Reshaping a minibinder against an Aquirufa CoA pyrophosphatase

The starting design was a helical minibinder of 92 residues. It laid its second and fifth helices across a patch of strands and nearby loops on its target, a CoA pyrophosphatase from Aquirufa. All structures and binding outcomes described here were computed, not measured.

Target sequence: MKEFEPFKQIYRQILQKPEIKENAKQAAVAVLWVEIDEQEPHLILIERNQYDGHHSGQMALPGGKMDPTDQDLRETAAREVLEEIGVEIDSTSLEYITEHWIHVSNYWMTAFSIRINKKLSYDLNKREINRIFEIPVSFFQDSANLQPFEVSYDGNKILSPSFVYEGNLIWGATALIMYQLFHAEDN

Starting binder sequence: SLERAKDVLSPENYDRLSDLLYSYISGQSKLTQKETVAEIKEIVGGNISSETKDLISKMEEVAKDGKDTNRFNVLFAKLFNVIREAQEEAQQ

Predicted structure:
Amino acid sequence: MKEFEPFKQIYRQILQKPEIKENAKQAAVAVLWVEIDEQEPHLILIERNQYDGHHSGQMALPGGKMDPTDQDLRETAAREVLEEIGVEIDSTSLEYITEHWIHVSNYWMTAFSIRINKKLSYDLNKREINRIFEIPVSFFQDSANLQPFEVSYDGNKILSPSFVYEGNLIWGATALIMYQLFHAEDN
Amino acid sequence: SLERAKDVLSPENYDRLSDLLYSYISGQSKLTQKETVAEIKEIVGGNISSETKDLISKMEEVAKDGKDTNRFNVLFAKLFNVIREAQEEAQQ
Repeated sequence: MKEFEPFKQIYRQILQKPEIKENAKQAAVAVLWVEIDEQEPHLILIERNQYDGHHSGQMALPGGKMDPTDQDLRETAAREVLEEIGVEIDSTSLEYITEHWIHVSNYWMTAFSIRINKKLSYDLNKREINRIFEIPVSFFQDSANLQPFEVSYDGNKILSPSFVYEGNLIWGATALIMYQLFHAEDN
Repeated sequence: SLERAKDVLSPENYDRLSDLLYSYISGQSKLTQKETVAEIKEIVGGNISSETKDLISKMEEVAKDGKDTNRFNVLFAKLFNVIREAQEEAQQ
């Protein structure tokens, strides 16, 4: 997508500045790729709670901040998935996808994926999570669902990827990860 | 279209709208939905396309009770994309 090339250039520049990552707090998220038998595979997104009341929760991948008890970011992702949606995953089976600087909060977010071939049973942490979405992979694959969204990223106004699923805006790092998985040409 | 030409903003007002969108969606803004719509209307003015007017009207309707943040955000993002596309067409 040519309209996202300026964002991709800034993203590459940030990756070449190791001091940004070194000075950031660490976070991890997990793309749970669920494929049961011959059914269409789906990904798990969550709607997070907002504490100040004028925003409903934002669509996000399950995950969170690195904790002192975590041995690595894969453990962070697995622990947060269990805490947020009650799903137990083997952290050693998580595979690296990408990483992204969330400049507003100064978090360096690392994204992992895992393939799951069994039906999931959820136990939602209702204090943090409003609800869960099982979104067909085909939704993200369809470029007609990909929309530009203007963001301010490290002082720059650029177009970034976004999606709208059943009336819910997916933007920011979550949408970027989906774009990178399904629409980005070899980087 | 000639109707879309009505949505061409000055560079200053385009930047104001862009900043408002990002600050509101990211949670940096303290404006309510009603206050946000009022700011949008001031920025874009009254001589706008029927599509833009319709989007603003839908945002006003959602803002009445202020509870459907997801719907409001989707409408705001659509509004901005209509405006952005108008600028791009004007530059061709």

At the center, binder residues L21, I25, V74 and A77 covered a hydrophobic surface formed by the target's F149, V164, L169 and W171. Polar contacts lay around it. Binder D15 and D19 formed salt bridges with target K157, while binder S18, N70 and N81 supplied hydrogen bonds. Each new design was compared with the best one so far, the baseline, on which it was built.

The first design carried I25R+R71K+V74E. Binder I25 had rested against target F149, L169 and W171, and V74 against target V164, N168 and L169, while R71 only grazed target G167. The combination was predicted to weaken binding. It gave no reliable pose, but putting charges on a hydrophobic surface is a plausible cause, since charged groups are costly to pull out of water.

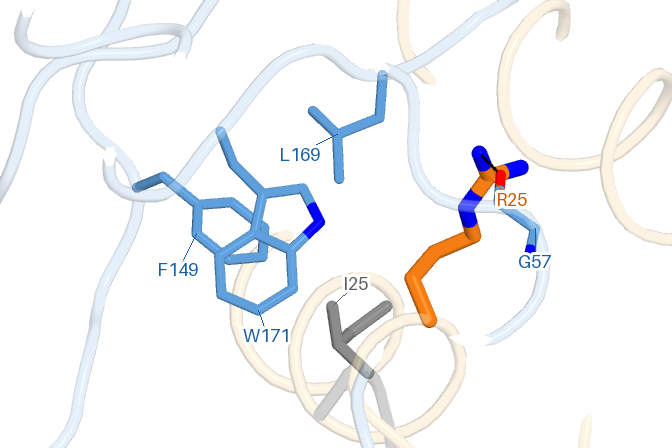
I25R beside target F149, L169 and W171, with the old side chain in gray, the new one in orange and target residues in blue. Throughout, dashed lines are the polar contacts of just the one model drawn; the text counts only contacts that most of the models share.

V74F+A77M enlarged the same valine along with binder A77, which lay against target F149. This design ranked worse, and its placement was uncertain. Both new residues were hydrophobic, so shape may have been the trouble, with two larger side chains crowding neighboring turns of the helix.

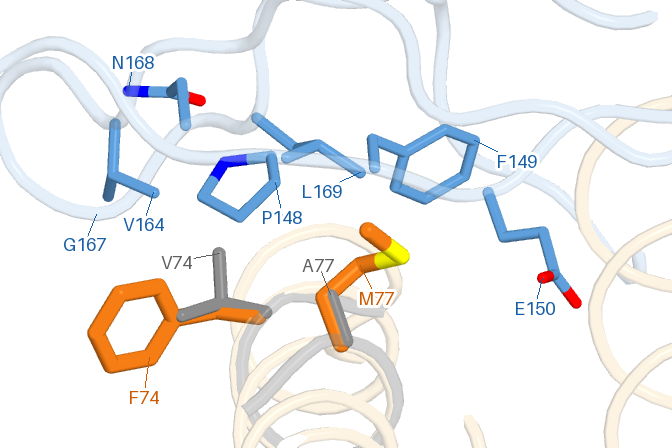
V74F+A77M overlaid on the baseline pose, near target F149, V164, N168 and L169.

Next came F80H, at a binder phenylalanine that leaned on target E150. It was predicted to strengthen binding greatly and became the baseline. The histidine still lay against E150, and binder Y24 and S29 lost their backbone hydrogen bonds to target H55 and H54. A polar ring probably suits a glutamate better than a phenyl ring does, although the contacts do not explain so large a gain.

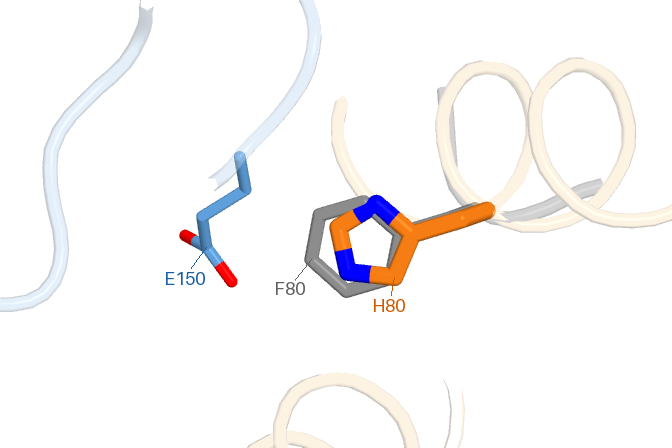
F80H next to target E150.

L21F+R84H changed a binder leucine touching target F149 and an arginine touching target L159. The modelled interaction got much weaker, and no dependable pose emerged. Phenylalanine may have been too bulky, or histidine too short to stand in for arginine, but the two effects could not be separated.

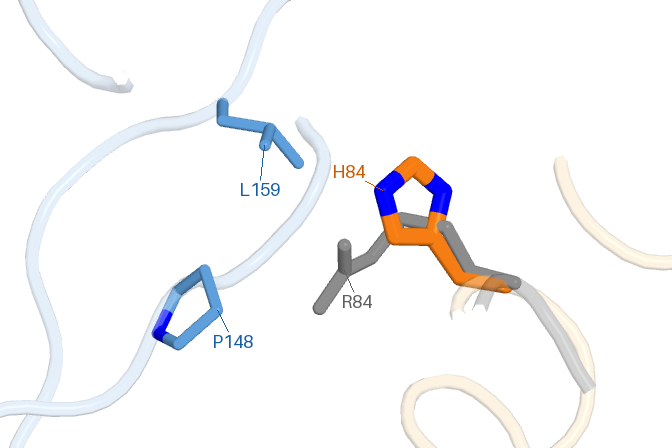
R84H overlaid on the baseline pose, with target P148 and L159.

In H80R+R84Y, the binder residues replaced were the new histidine against target E150 and the same arginine against target L159. The pair was predicted to be strongly deleterious. An arginine near a glutamate might look like an easy salt bridge, yet the complex was too uncertain to show one. Losing R84, as in the previous design, was one possible cause.

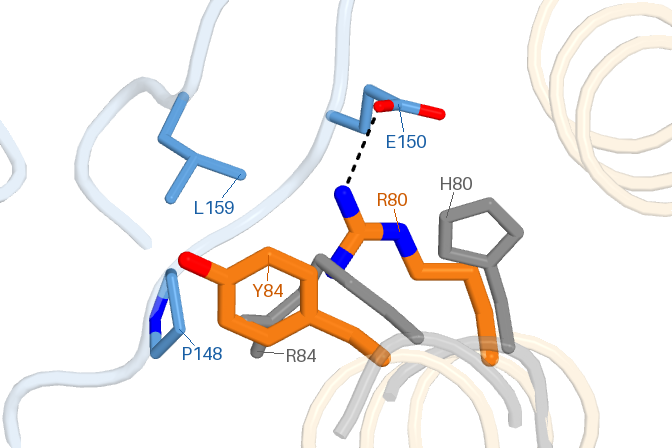
H80R+R84Y among target P148, E150 and L159.

D19W replaced a binder aspartate that formed a salt bridge with target K157. It ranked far worse than the baseline. The binder could not be placed with confidence, and the likely costs were the missing charge and a large ring at a polar site.

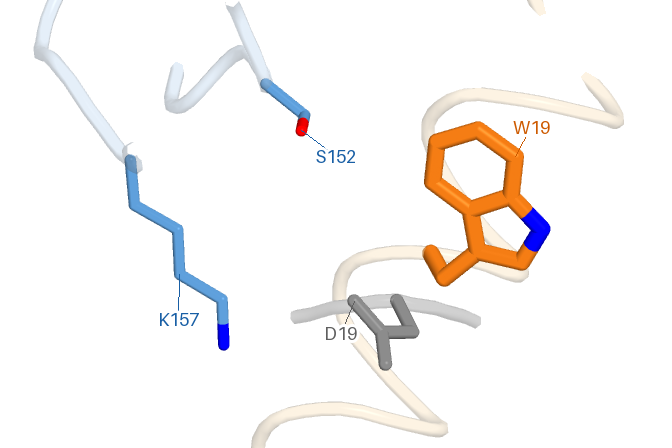
D19W near target S152 and K157.

E39K+T69S paired a charge reversal on the binder's third helix, where E39 had no consistent target contact, with a trim of T69, which rested on target S56. Together they were predicted to be beneficial, and both were carried forward. Binder K39 also found no steady partner, and S69 just brushed target Q50. These contacts leave the gain unexplained.

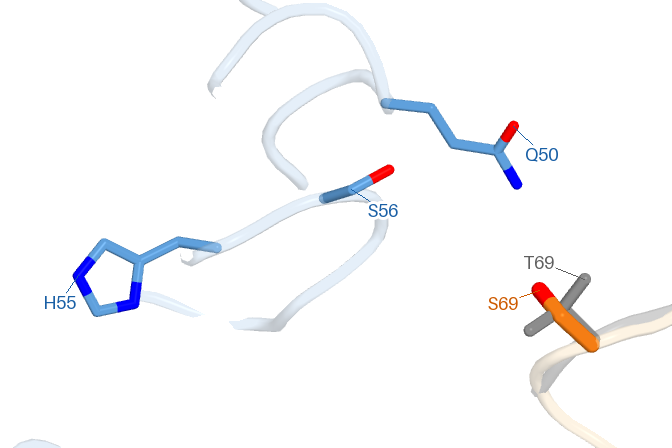
T69S with target Q50, H55 and S56.

The next design was D15S+L21S+K78Y. By then binder D15 only skimmed target K157, L21 still met target F149, and K78 had no stable contact. The modelled interaction got stronger, so all three joined the baseline. S15 stayed marginal and S21 made no steady contact, but Y78 reached target V164. Binder Y22 also picked up target F149, while A77 traded F149 for target L169. The tyrosine may have helped by covering more hydrophobic surface, though it was not tested alone.

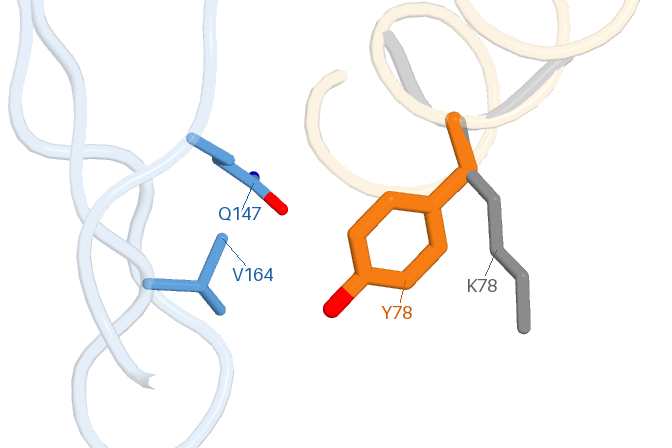
K78Y beside target Q147 and V164.

S18R+N70T altered two of the binder's hydrogen-bonding residues. S18 had bonded to target E150 and lain against K157, and N70 had bonded to target E47 and N168. The substitutions were predicted to weaken binding sharply. With no trustworthy pose the reason is a guess, but an arginine could have repelled target K157, and either change could have disrupted hydrogen bonds.

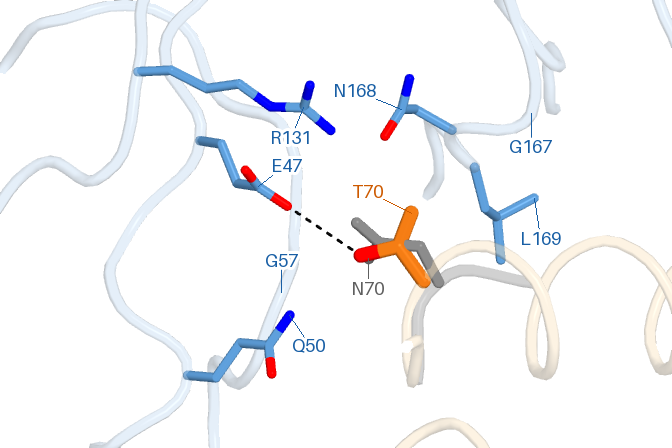
N70T near target E47, G167 and N168.

S26W+N73M+Y78T involved binder S26, which touched target W171, N73, which just reached target L169, and Y78, which sat on target V164. This design ranked much worse. W26 contacted target V104 as well as W171, and M73 met target H55 and L169. However, T78 lost the V164 contact, binder Y22 left target F149, and binder I25 left target L169. The added bulk may have disturbed central packing that mattered more than the new contacts.

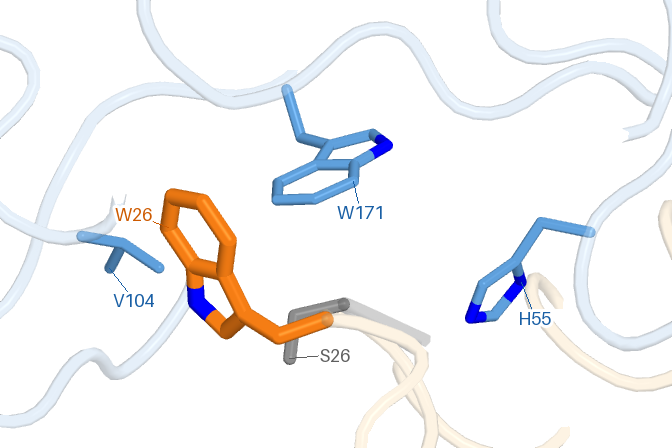
S26W with target H55, V104 and W171.

N81Q lengthened a binder asparagine that hydrogen-bonded to the backbone of target P148. The change was predicted to be deleterious. Glutamine lost that bond and only grazed target Q147, and binder Y78 came away from target V164. A backbone partner has little freedom to adjust, so the extra carbon probably put the amide out of position.

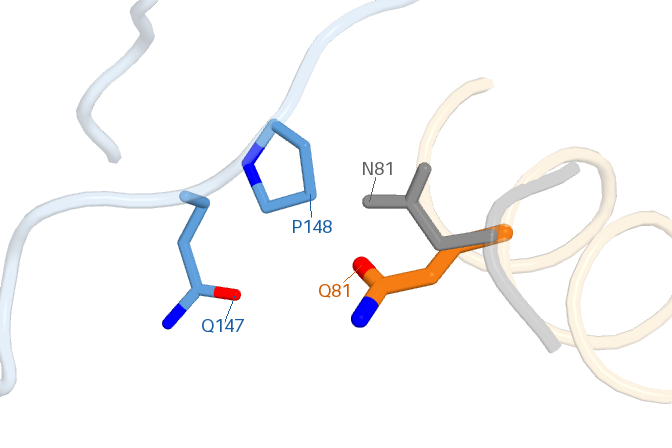
N81Q next to target Q147 and P148.

D19L returned to the binder aspartate paired with target K157. With leucine there, the modelled interaction got weaker. L19 made only a glancing contact with target S152, and although binder Y14 and S15 now engaged K157, they apparently did not make up for the salt bridge. Together with D19W, this suggested that the negative charge mattered.

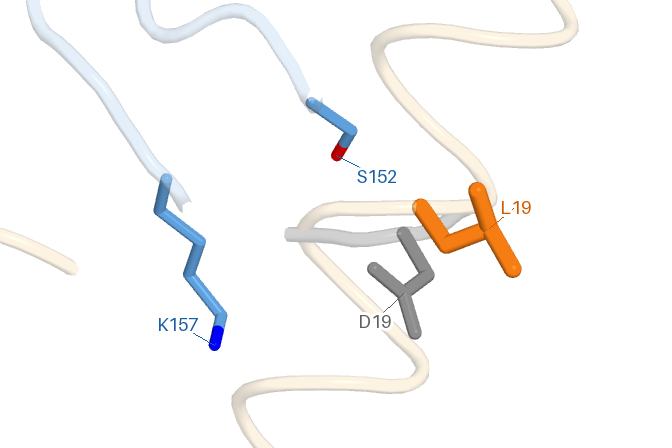
D19L beside target S152 and K157.

N70S+A77F shortened the binder asparagine bonded to target E47 and N168 and enlarged the alanine touching target L169. It was predicted to strengthen binding and became the baseline. S70 gave up E47 but bonded to target N168 and the backbone of G167. F77 spread across target Q147, F149, S162, V164 and L169, while binder Q28 gained contact with target V104, and R84 with target E150. The ring plausibly filled space that alanine had left empty, though the serine may share the credit.

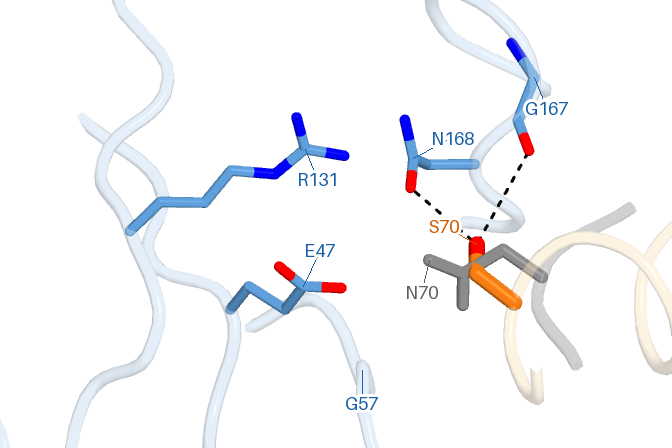
N70S among target E47, G167 and N168.

S29A+F77D exchanged that broadly contacting phenylalanine, along with a binder loop serine that lightly touched target H54 and H55. The design ranked worse. A29 had no steady contact, D77 kept only target F149 and L169, and binder Y78 and R84 lost target V164 and E150, respectively. A smaller, charged residue on the hydrophobic patch was the likelier cause.

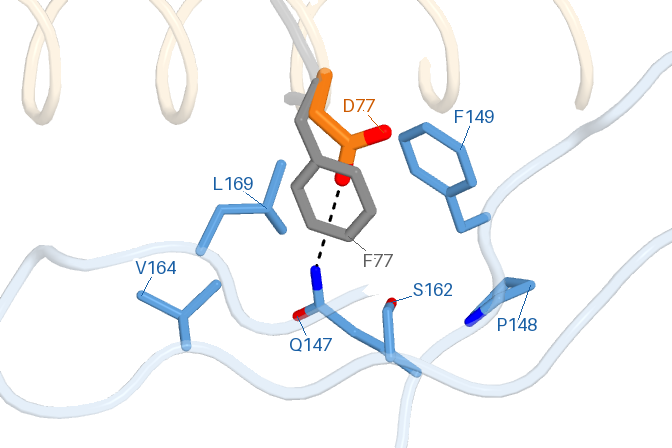
F77D with target Q147, F149, S162, V164 and L169.

I25L+S26V+F77S changed binder I25, which spanned target F149, L169 and W171, its neighbor S26, also against W171, and F77 on the target's strands. The set was predicted to be highly deleterious. Of their target partners, L25 retained only F149 and S77 only L169, while V26 still met W171. Binder D19 also lost a hydrogen bond to target S152, and Q28 left target V104. Thinning the hydrophobic contact from both helices at once probably accounted for the drop.

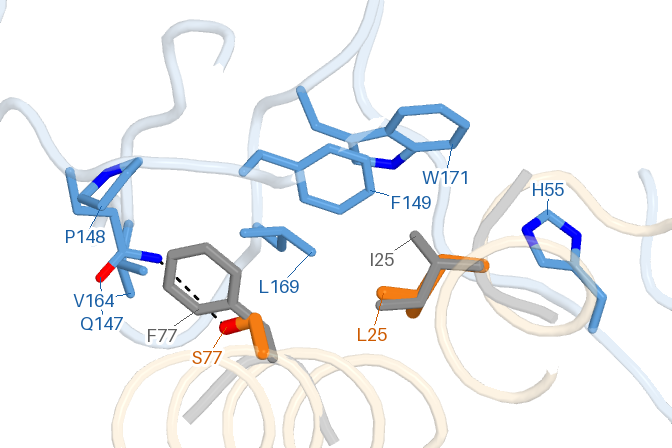
F77S and I25L near target F149, V164, L169 and W171.

The best design overall was the one produced by N70S+A77F. It carried D15S+L21S+E39K+T69S+N70S+A77F+K78Y+F80H, ranked far better than the start and had a confidently predicted interface.

Final binder sequence: SLERAKDVLSPENYSRLSDLSYSYISGQSKLTQKETVAKIKEIVGGNISSETKDLISKMEEVAKDGKDSSRFNVLFFYLHNVIREAQEEAQQ

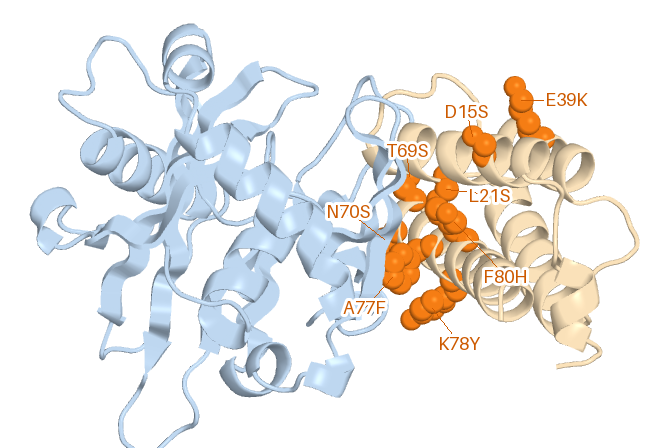
The final complex, with the target in pale blue, the binder in pale orange and the side chains that differ from the start as orange spheres.

Against this target, the predictions favor thorough hydrophobic cover of its F149, V164, L169 and W171. On the binder, that means branched aliphatic residues at I25 and V74 and aromatic rings at Y22, F77 and Y78, while position 21 can be small. Most of the evidence for this center came from combined substitutions, so the pattern is firmer than any one assignment.

Around the center, the predictions favor closely matched polar side chains. Single substitutions support binder aspartate 19 for target K157, histidine 80 for target E150, to which it was hydrogen-bonded in the final model, and asparagine 81 for the backbone of target P148. Less directly, the results support binder serine 18 for target E150, serine 70 for target G167 and N168, and arginine 84 along target P148 and L159. The predictions argue against charges on the hydrophobic patch, shrinking the ring at 77, lengthening the amide at 81, giving up the salt bridge at 19, and adding bulk where it displaces existing packing.